# Fitting a minibinder to a DUF4258 protein

An isoleucine on a β-strand marks this site on the target, a bacterial DUF4258 domain-containing protein. Other hydrophobic side chains lie near it, along with polar and positively charged residues.

Target sequence: MNFIFSNHALQELQRRGLQQNMVESVLNNPQQIIEEKEGRKAYQSQVDFGGGKIYLVRVIVADNIDPAVVITAYRTSKITKYWI

The 93-residue starting minibinder: DLEKLIEKFNKEFGVKFFISEFEDEEGEPQLYINIVKDNKAFDLVMPANEKAYEKAEKLIEKLKKIDQKDILSKKGSGGDEKLEKELQDFLNQ

Structure prediction before any mutation:
Amino acid sequence: MNFIFSNHALQELQRRGLQQNMVESVLNNPQQIIEEKEGRKAYQSQVDFGGGKIYLVRVIVADNIDPAVVITAYRTSKITKYWI
Amino acid sequence: DLEKLIEKFNKEFGVKFFISEFEDEEGEPQLYINIVKDNKAFDLVMPANEKAYEKAEKLIEKLKKIDQKDILSKKGSGGDEKLEKELQDFLNQ
């Protein structure tokens, strides 16, 4: 599946200091893919950000459009909220 | 009916107008809006409430009134800047 990053996603990655290549690695090899509603999925992985600080990286993808669009991406400490 | 409005707009103008609801990192519902033509994308995000969906419908109606040549005109950043300004003005209503 081909992905493009929305302008919003690129701006949010810069604001959050989240590296695009790390987000791309989650997209290409996600630990989990969650369908949150029709046409929208979260590609997500637990990532060590150093010193054993584990965050869930969630990449929000709209895939009812071709190419699929990365709407945004973020990290969260609320792993149990989203992890299956 | 917003979905029907979007389908009619996209067919008539050859533009991909797209919306998707998602939760941000705080769990707050957000509405993603995207307009794609010829590999150029304009997008925005706003809180997903009833007013946001009403604004999306009004945005489509506003875009129908804008000359398609002006939407597609890419003389440097001028055309993109005009569309972005009109979208920002719409959002401030």
């Amino acid at each position: 599946m081909n992905f493009i990053f929305s302008n919003h996603a690129l701006q949010e990655l810069q604001r959050r200091g989240l590296q695009q290549n790390m987000v791309e690695s989650v997209l290409n090899n996600p630990q989990q893919i969650i369908e949150e509603k029709e046409g929208r999925k979260a590609y997500q992985s637990q990532v060590d950000f150093g010193g054993g600080k584990i965050y869930l990286v969630r990449v929000i993808v709209a895939d009812n459009i071709d190419p699929a669009v990365v709407i945004t991406a973020y990290r969260t400490s609320k792993i149990t909220k989203y992890w299956i | 009916d917003l979905e029907k409005l979007i389908e009619k707009f996209n067919k008539e103008f050859g533009v991909k107008f797209f919306i998707s609801e998602f939760e941000d990192e705080e769990g707050e519902p957000q509405l993603y809006i995207n307009i794609v033509k010829d590999n150029k994308a304009f997008d925005l995000v706003m809180p997903a409430n009833e007013k946001a969906y009403e604004k999306a419908e009004k945005l489509i109606e506003k875009l129908k009134k804008i000359d398609q040549k002006d939407i597609l005109s890419k003389k440097g950043s001028g055309g993109d800047e005009k569309l972005e300004k009109e979208l920002q003005d719409f959002l401030n209503q």

The structures and outcomes here are all computed, so each verdict reflects a model's assessment of the interface rather than a measurement. Every variant mutates the current lead, the best binder so far, beginning with the starting design.

## The first strand and a loop outside the interface

What happens when the binder's first strand takes F18L and E23W together?

Prediction: The variant ranks far worse. Originally, binder F18 rests against target A62 and N64, while binder E23 grazes target Y74. The variant cannot be placed reliably, and this pairing cannot separate the mutations' effects.

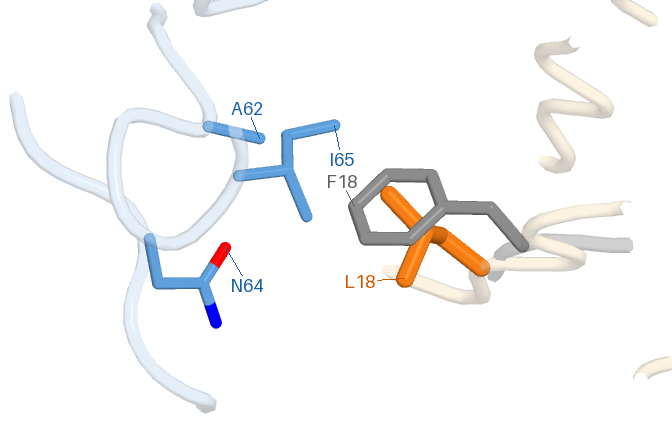
F18L is shown with the old side chain in gray, the new one in orange, and target A62, N64 and I65 in blue. Here and below, any dashes link polar atoms that lie close in one sampled model; a bond that most other predictions lack is treated as absent in the text.

How does F18V fare alone?

Prediction: It comes out far behind, with no dependable pose. Valine is hydrophobic but short, and may not reach the surface that phenylalanine covers at target A62 and N64.

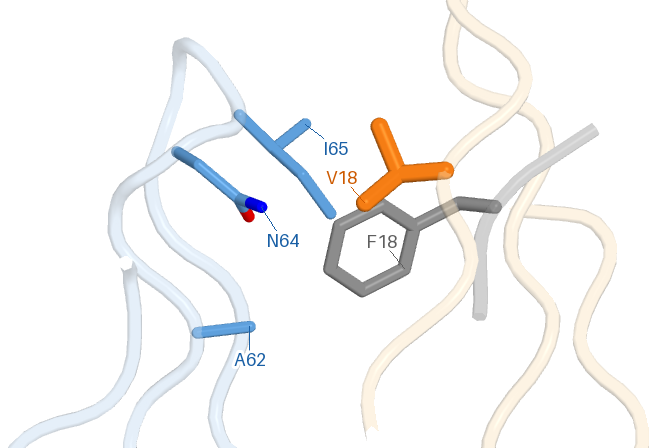
F18V is shown with target A62, N64 and I65.

What does the charge reversal K75E do in a binder loop?

Prediction: The ranking is about the same, and the mutation is not kept. Neither lysine nor glutamate makes lasting contact with the target, which probably explains the indifference.

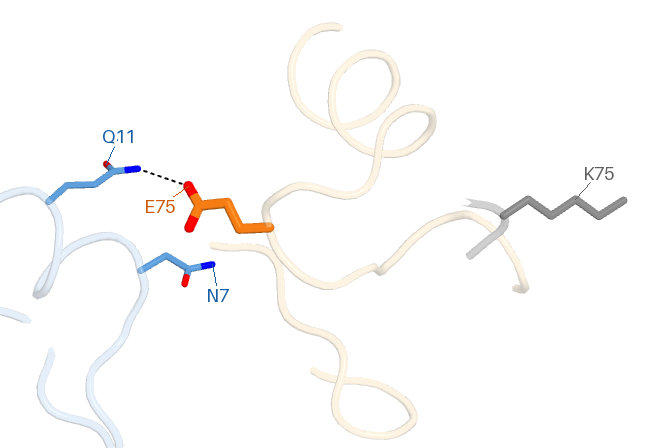
K75E is shown with target N7 and Q11, the old binder overlaid on the new pose.

## The aromatic positions

How does a polar amide, F18N, compare with the ring?

Prediction: It ranks worse. Asparagine touches target I65 instead of A62 and N64. Binder N34 also reaches I65 and binder E25 gains a salt bridge to target R15, but binder F22 loses target I60. The gains apparently cannot replace the lost packing.

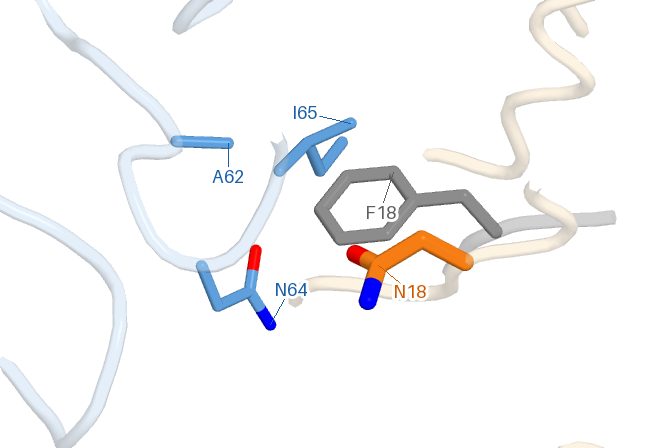
F18N is shown with target A62, N64 and I65.

What about isoleucine, F18I?

Prediction: The modelled interface deteriorates sharply, and no clear pose emerges. Like valine, isoleucine branches close to the backbone, a shape that may fit poorly against target A62 and N64.

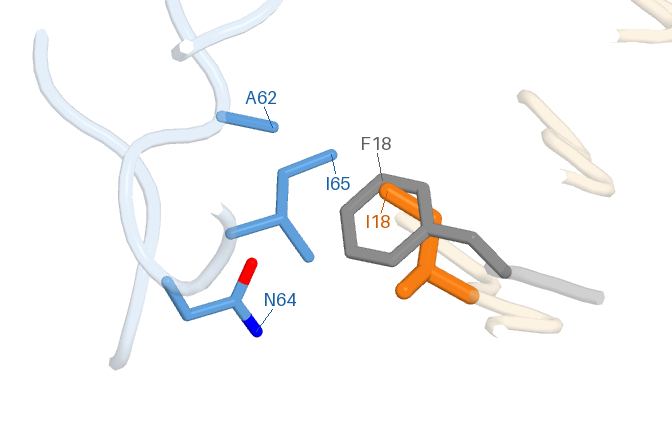
F18I is shown with target A62, N64 and I65.

What follows from Y32R on the binder's second strand?

Prediction: The variant falls far behind and lacks a reliable placement. Tyrosine lies against target S6, V69 and I71, a largely nonpolar patch that probably suits a flexible, charged side chain poorly.

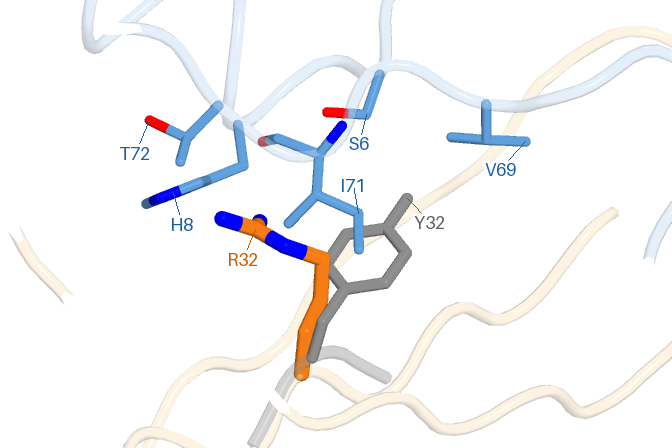
Y32R is overlaid on the earlier pose, with target S6, V69 and I71.

How does F18L do by itself?

Prediction: It ranks lower. Leucine keeps target A62 but loses N64, and binder F22 leaves target I60. Meanwhile, binder K16 meets target I65, and binder E25 pairs with target R15. The setback is smaller than with E23W included, suggesting that tryptophan adds its own penalty in that pairing.

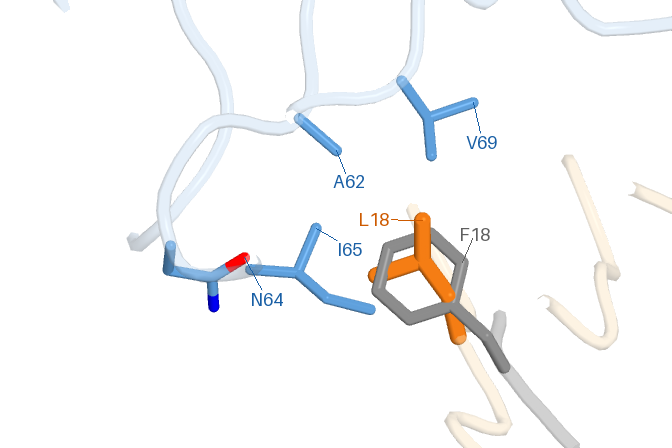
F18L is shown with target A62, N64, I65 and V69.

What if F22D puts an acid on the first strand?

Prediction: Binding is predicted to weaken greatly. The phenylalanine nestles among target R40, I60, I71 and T72, whereas the aspartate variant has no convincing pose. Even with an arginine nearby, a small carboxylate seems unable to replace that packing.

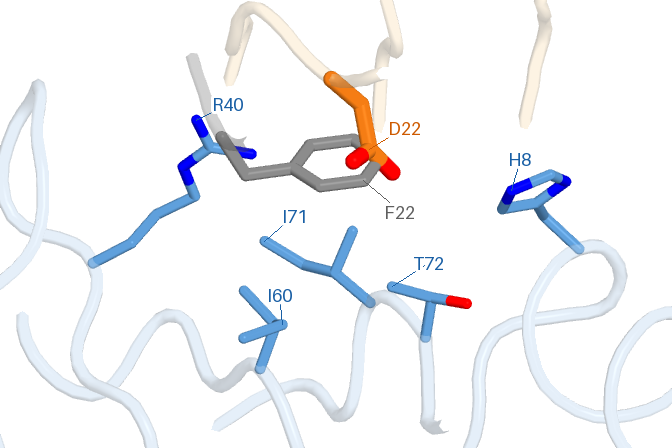
F22D is shown with target R40, I60, I71 and T72.

## Across the binder's strands

What does an extra carbon, V45I, do on the third strand?

Prediction: The variant ranks worse. Valine sits against target H8, while isoleucine leaves the pose uncertain. Crowding is possible, but the contacts do not establish a cause.

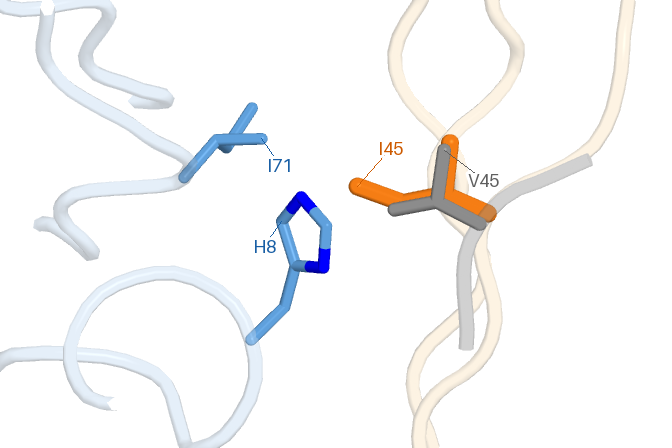
V45I is shown with target H8 and I71.

How do S20T on the first strand and V36M on the second fare together?

Prediction: The pair comes out ahead and enters the current lead. Serine brushes target R40 and I71, and threonine adds only a light touch on target K37. Methionine reaches target V69, whereas valine has no persistent partner. Binder F18 also gains V69, and binder K16 hydrogen-bonds to the backbone of target D66. Broader hydrophobic coverage may help, though neither mutation can be credited alone.

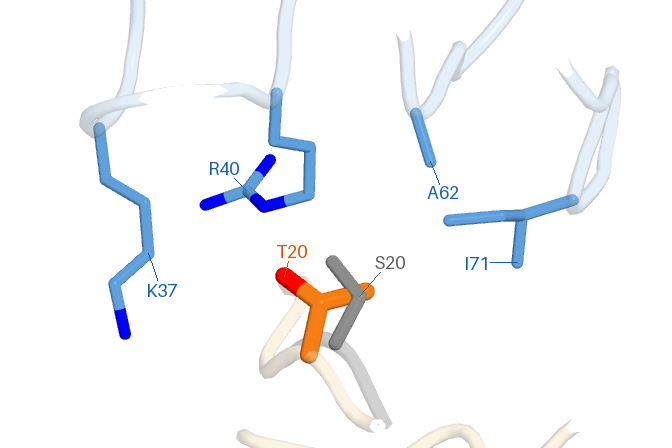
S20T is shown with target K37, R40, A62 and I71.

What comes of combining Y32T with V45R?

Prediction: The modelled interface deteriorates. Threonine keeps target I71 but loses S6. Arginine retains target H8, adding a salt bridge to target E12 and a hydrogen bond to the I71 backbone. The pose shifts: binder F18 reaches I71, and target R40 exchanges its contacts with binder E21 and F22 for hydrogen bonds to binder I19 and T20. New polar bonds evidently need not improve the overall fit.

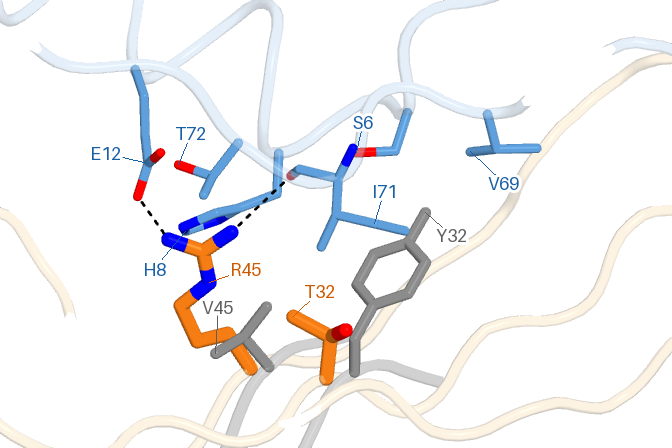
Y32T and V45R are shown with target S6, H8, E12 and I71.

## The acidic contacts

How does Y32R fare alongside D43G on the third strand?

Prediction: The variant ranks far lower, without a trustworthy pose. It removes both the ring against target S6 and I71 and the aspartate that touches target N7 and H8 and hydrogen-bonds to their backbone. Since Y32R alone does badly in the starting design, the cost of glycine remains unclear.

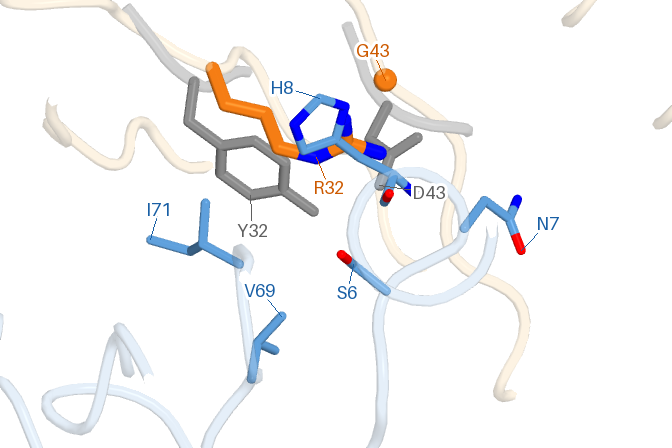
Y32R and D43G are overlaid on the earlier pose, with target S6, N7, H8 and I71.

What if D24F and E25L go where the first strand meets a loop?

Prediction: The pair comes out far behind, and its placement is unresolved. In the current lead, D24 only skims target Y74, while E25 leans on that ring and forms a salt bridge with target R16. Losing the charge pair is a plausible cause, but it is not isolated here.

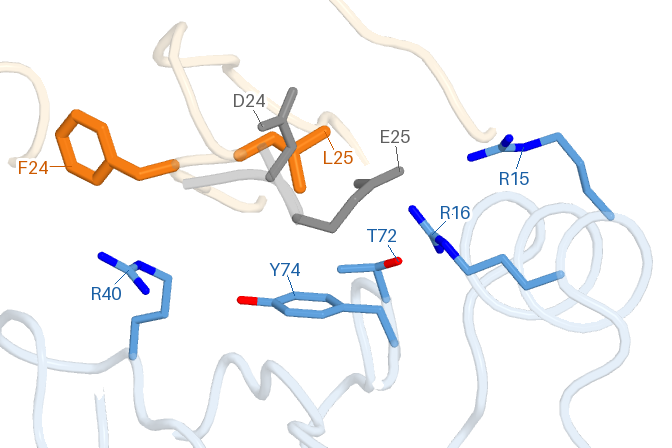
D24F and E25L are overlaid on the earlier pose, with target R15, R16 and Y74.

## The surface around target S6

How does a branched hydrophobic residue, Y32I, compare?

Prediction: It ranks worse. Isoleucine holds target I71 but trades target S6 for H8. Target R40 again switches from binder E21 and F22 to I19 and T20. This echoes the variant containing Y32T, suggesting that the ring helps align the binder.

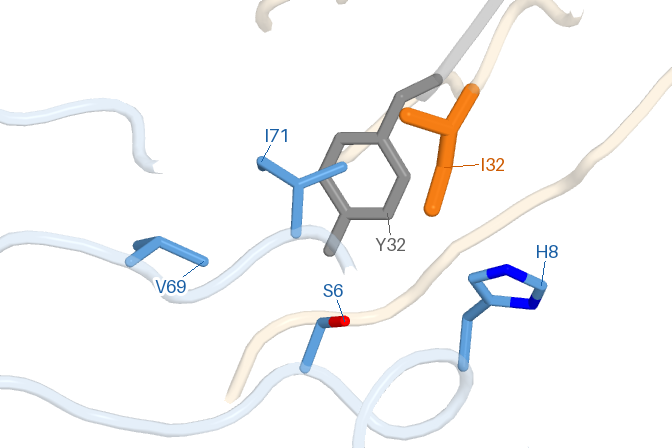
Y32I is shown with target S6, H8, V69 and I71.

What happens when Y32F removes the hydroxyl?

Prediction: The modelled interface improves, and Y32F joins the current lead. Phenylalanine keeps target S6 and I71 and adds V69, while binder D43 gains contact with S6. A ring without a polar tip may settle more comfortably on this patch.

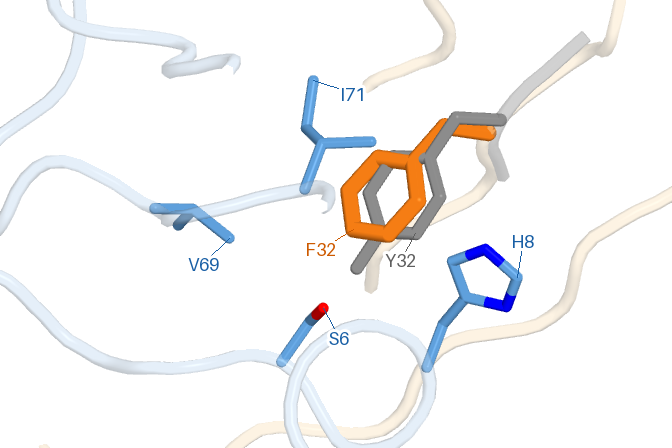
Y32F is shown with target S6, H8, V69 and I71.

What does A41H do on the third strand?

Prediction: It ranks higher and is carried forward. Alanine has no stable contact with the target, whereas histidine lies against target I4 and S6. Its larger ring probably covers surface that a methyl group cannot reach.

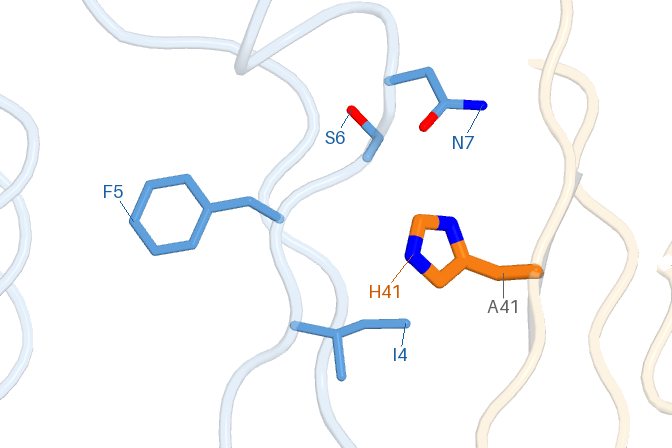
A41H is shown with target I4, F5, S6 and N7.

## The whole interface

The best design carries S20T, Y32F, V36M and A41H. It ranks far better than the start, and its interface is predicted with confidence.

Final sequence: DLEKLIEKFNKEFGVKFFITEFEDEEGEPQLFINIMKDNKHFDLVMPANEKAYEKAEKLIEKLKKIDQKDILSKKGSGGDEKLEKELQDFLNQ

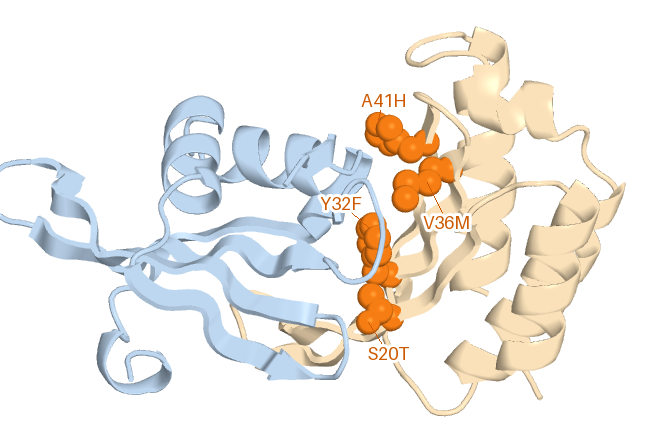
The final complex shows the target in pale blue and the binder in pale orange, with side chains that differ from the start as orange spheres.

The predictions favor an aromatic core on the binder's strands: F18 against target A62, I65 and V69; F22 against target R40, I71 and T72; and F32 against target S6, V69 and I71. They also favor extending that surface with binder H41 over target I4 and S6. Binder M36, tested only together with T20, covers target I65 and V69.

Around this core, the favored design keeps a compact V45 against target H8 and several polar anchors. Binder E25 pairs with target R16, binder D43 hydrogen-bonds to the backbone of target N7 and H8, and binder K16 does so to the backbone of target D66. A backbone hydrogen bond links binder E21 to target R40.

The predictions argue against replacing the core rings with aliphatic, small polar or charged side chains, and against enlarging binder V45. They also favor keeping the acids at binder positions 25 and 43, although that evidence comes only from paired mutations.